Q: The target is the ribonuclease P/MRP protein subunit POP5 from Pleistophoridae, and the binder is an 88-residue minibinder.

Target sequence: MATKKVRYVIFKIESGNNTLLKMSDASLLNIFRDQMYEMYGSFGMMHFHNVCLTLFLLHNQIIVLKVPRAIKNEICSAMQQCKSIAGRNVTFNAIMAKSSIKRVRAYLKEKFEKEERLRGQR

Starting binder: NLNTRGYNRTPRIKKKLDETAERYMELREAEKEGDKERTIKLYEEIISMLKEARELTIKETGDKNMIANIDFLIRDAEADLEEVKKSQ

Here is the predicted structure of the unmutated complex.
Amino acid sequence: MATKKVRYVIFKIESGNNTLLKMSDASLLNIFRDQMYEMYGSFGMMHFHNVCLTLFLLHNQIIVLKVPRAIKNEICSAMQQCKSIAGRNVTFNAIMAKSSIKRVRAYLKEKFEKEERLRGQR
Amino acid sequence: NLNTRGYNRTPRIKKKLDETAERYMELREAEKEGDKERTIKLYEEIISMLKEARELTIKETGDKNMIANIDFLIRDAEADLEEVKKSQ
Repeated sequence: MATKKVRYVIFKIESGNNTLLKMSDASLLNIFRDQMYEMYGSFGMMHFHNVCLTLFLLHNQIIVLKVPRAIKNEICSAMQQCKSIAGRNVTFNAIMAKSSIKRVRAYLKEKFEKEERLRGQR
Repeated sequence: NLNTRGYNRTPRIKKKLDETAERYMELREAEKEGDKERTIKLYEEIISMLKEARELTIKETGDKNMIANIDFLIRDAEADLEEVKKSQ
């Protein structure tokens, strides 16, 4: 049995007015699927069927997508082109890609610990 | 405009991929409804249609990148079909 080749891509959500983007996983995925269709047509939309939203850390405005390796670059490009969601100006910036969820969690833990130290400098 | 130039295709290849995409939309609905029998039938149909698209691509363009991407879709669909069948 051949294993699927995947990547876990970490995106930071940046809103122009600094408010939290609060949406369901399904709503976000539908928006991303529509963007894949817009940019890449039927082929991109079919590949998107194999994309999963693995983490949505609302407070940190971080999402992690499990994507087929074959379309990682296309997903990142499509996410980057999402400029408006529900009338709000937002961007989805890929900040890191890892081969496993374990490595994603390690990266995020270190990132959040560093950010906490900087906020609490004494 | 929903057309993209990301992959080489003839009108026949494009038509087959568009038809397959329609089946993917039906598949998504069947999965949401928990309709296991329909989900299995749609995966089988999608795999068959992807194999047809692969053969058309070989015959008409030989675009290696497109063939490889169709192969990824087939591989993923076959794995998902097996998982659905095992879940009973």

How does this design sit?

A: All structures and outcomes here come from a prediction model, so real binding may differ. The binder lays helices 2 and 4 over a helical patch of the target. Binder residues Y7, L17, N69, I70 and L73 gather around the target's F43, while L17, T20, A21, Y24 and L73 meet its M46. Toward the edges, the binder's R28 lies by the target's R33, and its D80 pairs with the target's K4.

Q: Taking that as the baseline, what does L17F do? The binder's L17 rests against the target's F43 and M46.

A: The predicted effect is strongly negative, and the mutant has no reliable pose. A rigid aromatic ring may be too bulky for the space leucine fills.

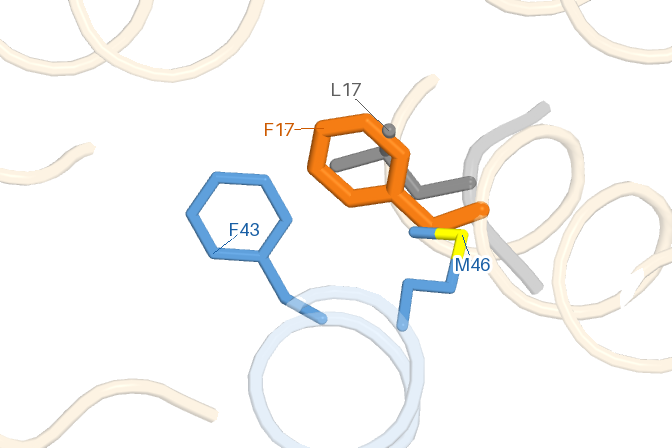
L17F beside the target's F43 and M46, with the old side chain gray, the new one orange and target residues blue. Only one of the repeated predictions is pictured each time, with dashes for its possible hydrogen bonds; some don't hold up in repeat predictions, and the text doesn't count them.

Q: What about D80N, where the aspartate on helix 4 forms a salt bridge with the target's K4?

A: This has a positive predicted effect and becomes the baseline. N80 gives up the salt bridge and hydrogen bonds to the target's N50. The binder's Y43 and N69 gain hydrogen bonds to the target's H49 and H47, and its R28 moves away from the like charge of R33. A neutral amide may let the whole interface settle more comfortably.

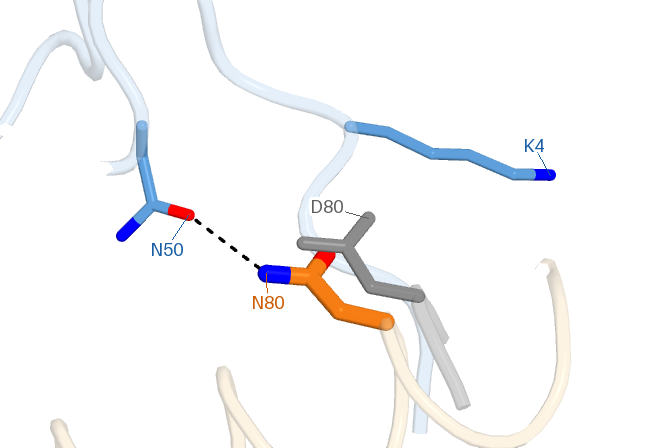
D80N with the target's K4 and N50.

Q: Take R28L, N69S and A79E together. R28 hydrogen bonds to the target's H49, N69 touches its F43 and bonds to its H47, and A79 has no lasting contact.

A: The prediction is essentially unchanged, so the baseline stays. S69 keeps asparagine's contacts, L28 only grazes the target's R33 and H49, and E79 stays clear. The hydrogen bonds from binder positions 28 and 43 to H49 disappear, so they may be dispensable.

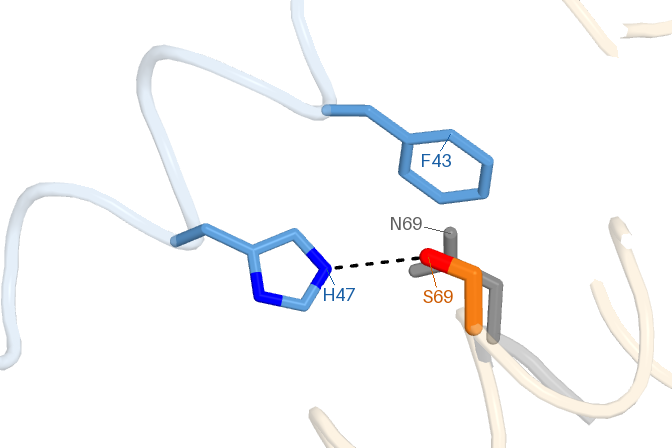
N69S with the target's F43 and H47.

Q: And L2E, L17M and N69Y? L2, in the opening loop, lies against the target's Y40, H47, I71 and E74. L17 touches its F43, and N69 its F43 and H47.

A: No dependable pose emerges, and the predicted effect is strongly negative. Glutamate could be repelled by the target's E74, or tyrosine could crowd its F43 and H47, but the three mutations cannot be separated.

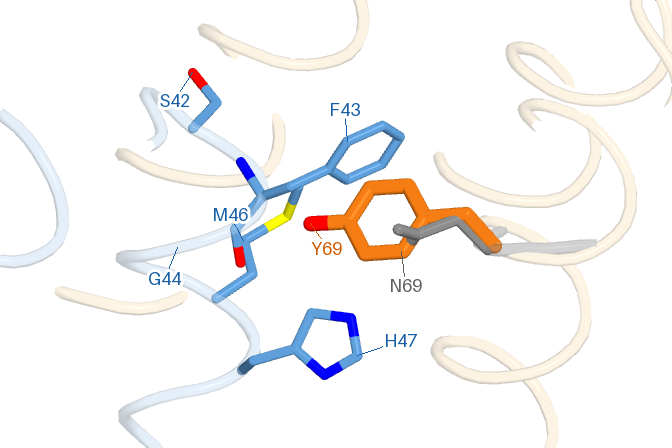
N69Y laid onto the baseline pose, near the target's F43, M46 and H47.

Q: How do R5L, N69S and F72S fare? R5 has no steady partner, N69 still meets the target's F43 and H47, and F72 leans on its H47 and A70.

A: Together their predicted effect is positive, and all three carry forward. L5 makes no steady contact, S69 preserves the hydrogen bond to the target's H47, and S72 only brushes H47 and A70. Smaller side chains may help helix 4 seat itself, though no single mutation can take the credit.

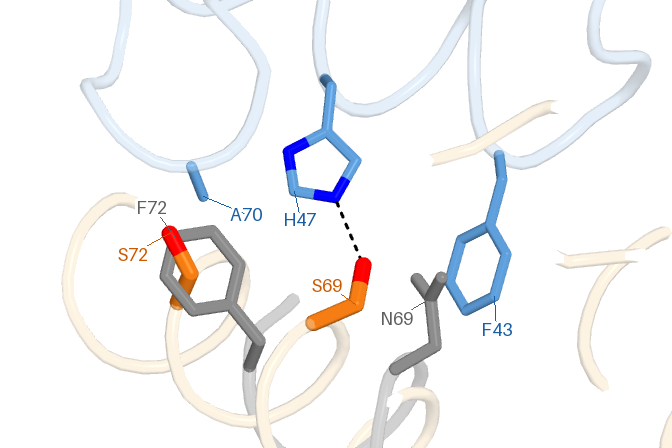
N69S and F72S with the target's F43, H47 and A70.

Q: What happens with L2K, M25S and D76E? In this baseline L2 just grazes the target's Y40, M25 touches its M45, and D76 lies against its K4 and N50.

A: The predicted effect is neutral, and none is kept. E76 adds a salt bridge to the target's K4, while S25 nearly loses M45 and K2 has no steady partner. Gains and losses may cancel.

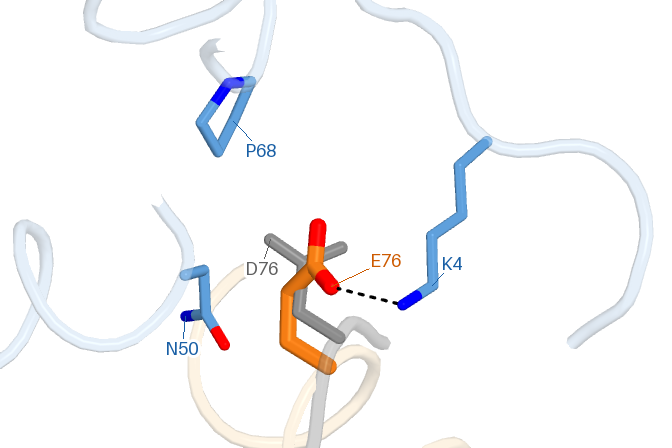
D76E with the target's K4, N50 and P68.

Q: And L2I with L17Q? L2 has that faint contact with the target's Y40, and L17 meets its F43 and M46.

A: Again the prediction hardly moves, and the baseline holds. I2 settles against the target's Y40, and Q17 keeps F43 but loses M46. Position 17 apparently accepts a flexible polar side chain, which fits the idea that phenylalanine's trouble is shape.

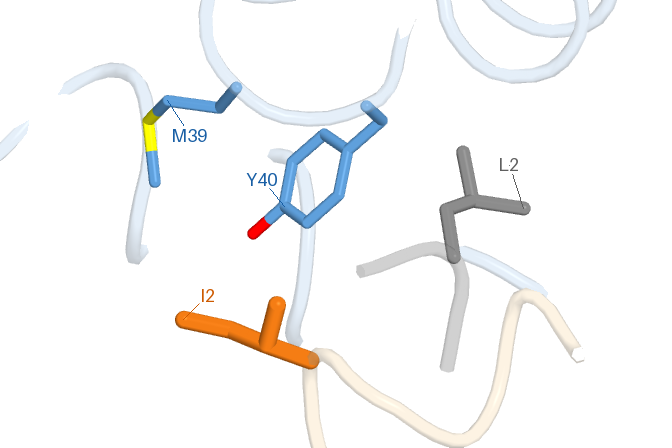
L2I with the target's M39 and Y40, the baseline binder laid onto the new pose.

Q: L27 on helix 2 touches the target's H49. What does L27Y do?

A: Its predicted effect is strongly negative. Tyrosine still reaches the target's H49, but the binder's E31 loses its hydrogen bond to that histidine, R28 leaves the target's R33, and N80 loses a bond to its K4. The larger ring may displace its neighbors, though these changes do not clearly explain so large a drop.

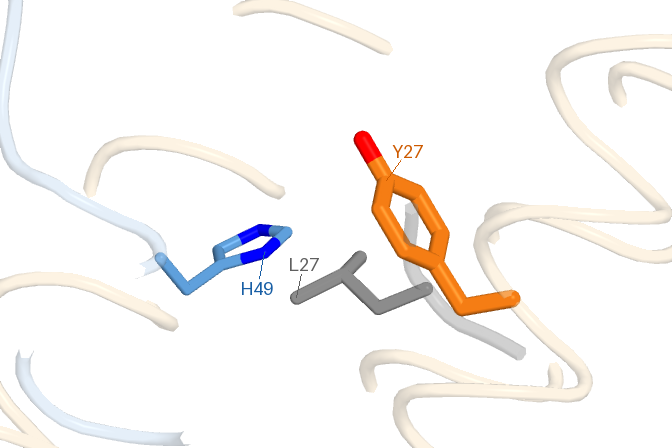
L27Y beside the target's H49.

Q: Consider M25L, R28L and T57V. M25 touches the target's M45, R28 is back beside its positively charged R33, and T57 on helix 3 has no steady target contact.

A: The predicted effect is positive, making this the new baseline. L25 and L28 keep the same partners, V57 stays off the interface, and the binder's D76 gains a salt bridge to the target's K4 and a hydrogen bond to its N50. Removing repulsion with R33 plausibly helps, but R28L also appears in an earlier neutral mutant and is never isolated.

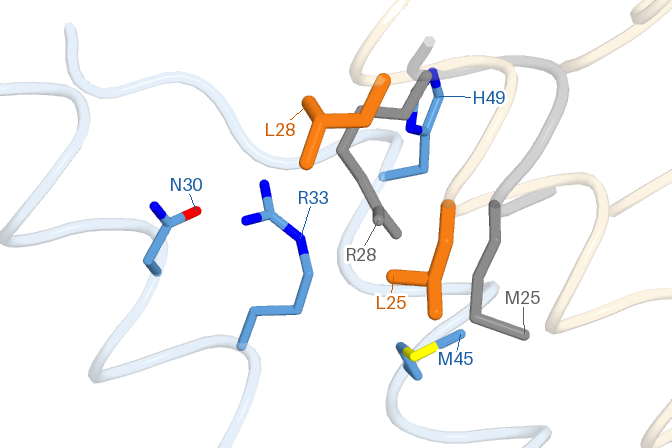
R28L and M25L with the target's N30, R33, M45 and H49.

Q: What about A21I? The alanine sits against the target's S42 and M46.

A: Here the predicted effect is strongly negative. Isoleucine reaches the target's M45 as well, but the binder's D76 loses its salt bridge to K4. A branched side chain probably wedges the helices apart where alanine allows a close approach, so touching more residues need not help.

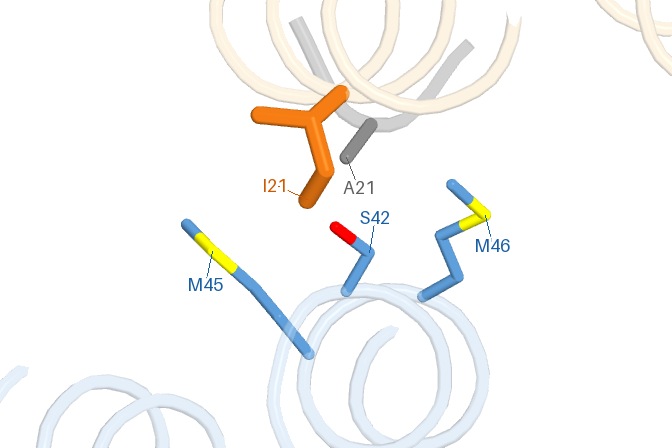
A21I with the target's S42, M45 and M46.

Q: And L2K, L28I and I70L? L2 now lies against the target's Y40, I71 and E74, with a backbone hydrogen bond to E74. L28 touches its R33, and I70 its F43.

A: The combination has a negative predicted effect. The pose shifts, K2 only skims the target's E74, and the binder's L5 moves in against Y40, H47 and E74. I28 and L70 keep their partners. Losing L2 may cost more now that it is engaged, although the other mutations could contribute.

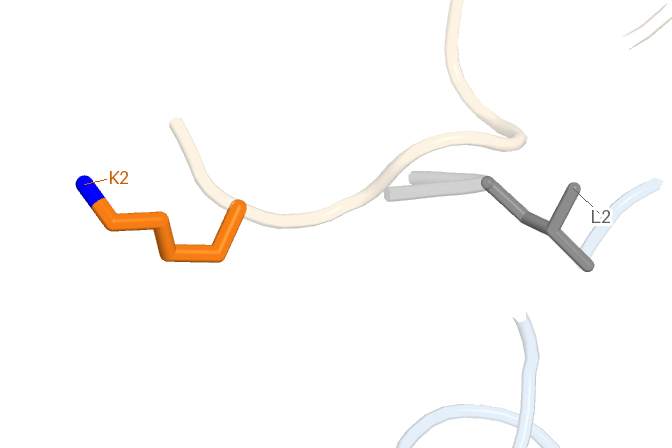
L2K, with the baseline binder laid onto the new pose.

Q: What of L28I with L73K? L28 meets the target's R33, and L73 nestles among its F43, M46 and H47.

A: A strongly negative effect is predicted, with the binder in a different pose. K73 forms a salt bridge with the target's E74 and leaves M46, while I28 moves to H49. A charge in this largely nonpolar site is the likelier cause, despite the new ion pair.

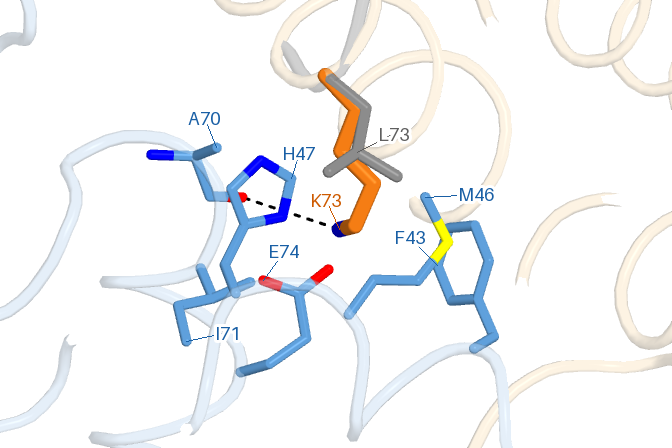
L73K near the target's F43, M46, H47 and E74, with the baseline binder laid onto the new pose.

Q: Neither N8 on helix 1 nor R75 on helix 4 holds a steady contact with the target. What do N8M and R75Q do?

A: Their predicted effect is positive, and both join the baseline. M8 only brushes the target's G41 and Q75 stays clear, but the binder's T4, L5 and Y7 gain contacts with the target's F43, Y40 and G41, respectively. The benefit may be indirect, through better placement of helix 1.

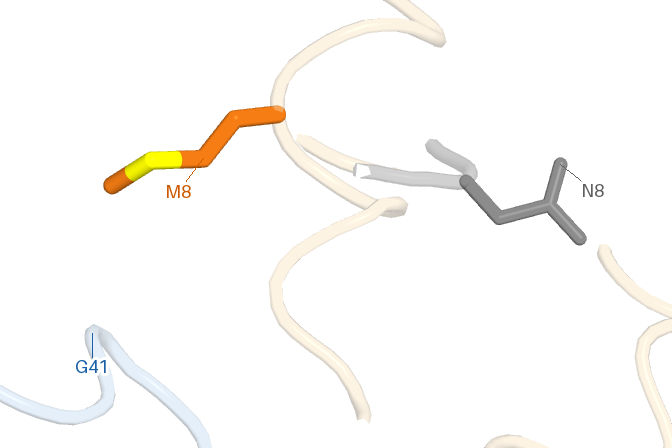
N8M beside the target's G41, with the baseline binder laid onto the new pose.

Q: E31 hydrogen bonds to the target's H49. How does E31A fare?

A: It makes no real difference to the prediction, so E31 stays. Alanine has no lasting target contact. The lost bond seems to be worth little, perhaps because water can replace it at the edge of the interface.

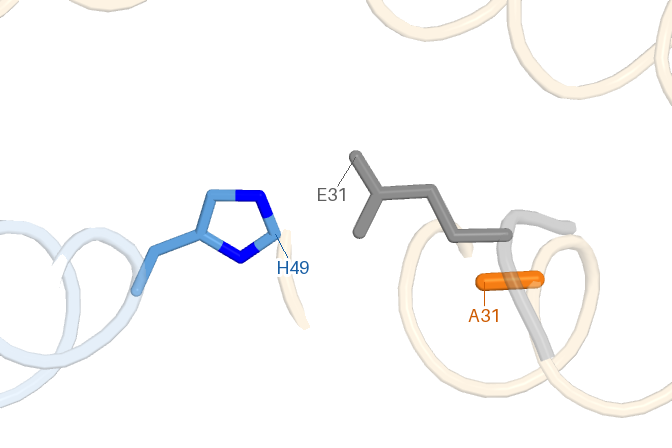
E31A beside the target's H49.

Q: And L5M with L73Q? L5 touches the target's Y40, and L73 its F43, M46 and H47.

A: The predicted effect is strongly negative, with no trustworthy pose. L5M is the milder chemical change, so suspicion falls on placing a polar amide at position 73, though it is not tested alone.

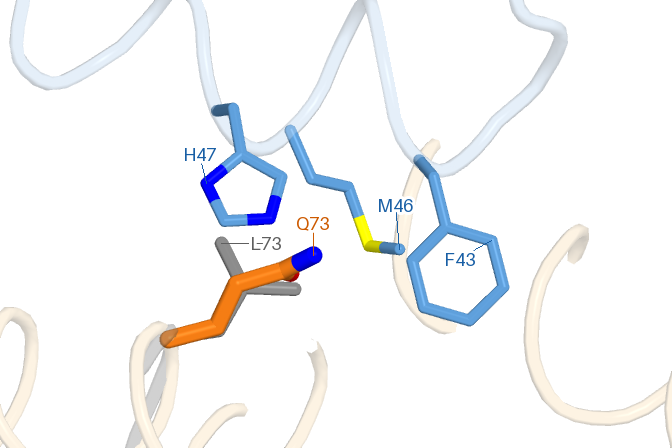
L73Q laid onto the baseline pose, with the target's F43, M46 and H47.

Q: What about L5N, T20V and D76T? L5 meets the target's Y40, T20 its M46, and D76 bonds to its K4 and N50.

A: This mutant's predicted effect is negative. V20 still touches the target's M46, but N5 loses Y40, and T76 merely rests against N50, without the salt bridge or hydrogen bond. The binder's Y7 also loses packing with the target's G41 and S42. Either end of the interface could account for the decline.

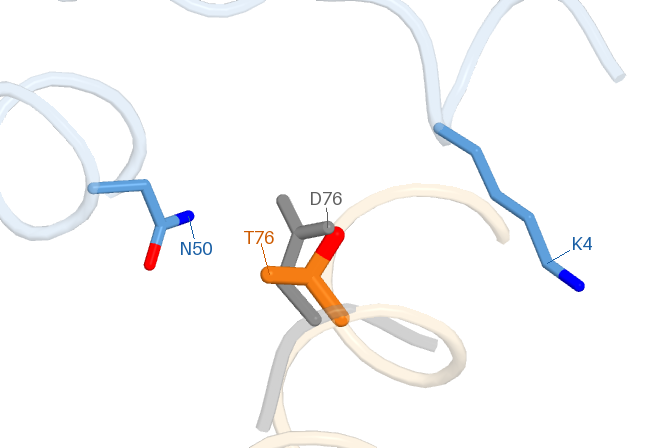
D76T with the target's K4 and N50.

Q: Take Y7N, Y24R and I70L. Y7 covers the target's G41, S42 and F43 and hydrogen bonds to the S42 backbone. Y24 lies on its M46 and H49, and I70 on its F43.

A: The prediction yields no convincing pose, and the effect is strongly negative. Removing both tyrosines probably strips away broad packing surfaces, but each mutation's share is unknown.

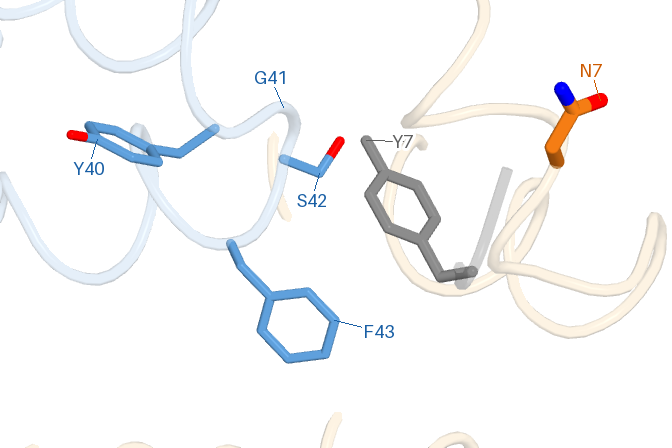
Y7N laid onto the baseline pose, with the target's Y40, G41, S42 and F43.

Q: And L25F, L28V and L73Y? These leucines touch the target's M45, its R33, and its F43, M46 and H47, respectively.

A: The predicted effect is strongly negative, and the mutant finds no credible pose. The new rings may overfill spaces that suit leucine. Every replacement of L73 accompanies a large drop, though always alongside other mutations.

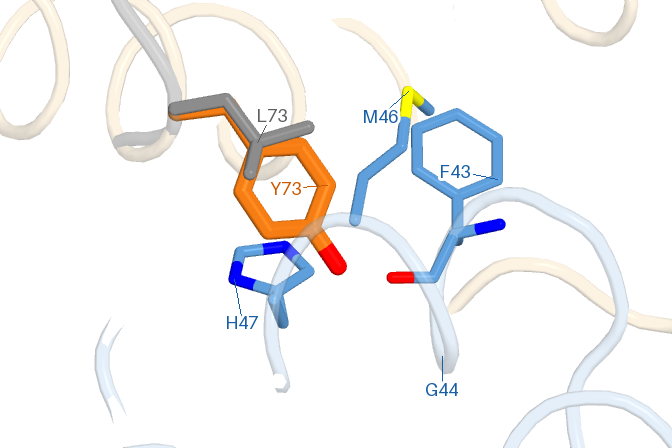
L73Y laid onto the baseline pose, with the target's F43, G44, M46 and H47.

Q: Which design comes out best overall?

A: The baseline carrying R5L, N8M, M25L, R28L, T57V, N69S, F72S, R75Q and D80N. It is predicted to be far better than the start, with a confidently modelled interface.

Final binder: NLNTLGYMRTPRIKKKLDETAERYLELLEAEKEGDKERTIKLYEEIISMLKEARELVIKETGDKNMIASIDSLIQDAEANLEEVKKSQ

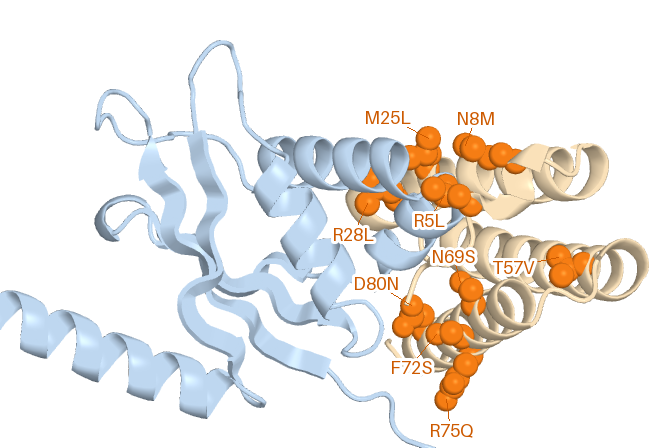
The final complex, with the target pale blue, the binder pale orange and side chains that differ from the start as orange spheres.

Q: What does this target want from a binder?

A: The predictions favor a close, mostly nonpolar fit around the target's F43 and M46. On the binder, that means leucine at 73, a small alanine at 21 and a side chain without a bulky ring at 17, supported by I70 and probably the tyrosines at 7 and 24. Leucines at 2 and 5 cover the target's Y40, and those at 25, 27 and 28 meet its M45, H49 and R33.

Polar groups suit the rim: serines at binder positions 69 and 72, an acid at 76 for the target's K4, and asparagine at 80 for its N50. The predictions argue against added bulk at 17, 21 and 27 and, less directly, against charged, polar or aromatic replacements at 73. They favor preserving the central fit over adding a salt bridge or hydrogen bond at the edge.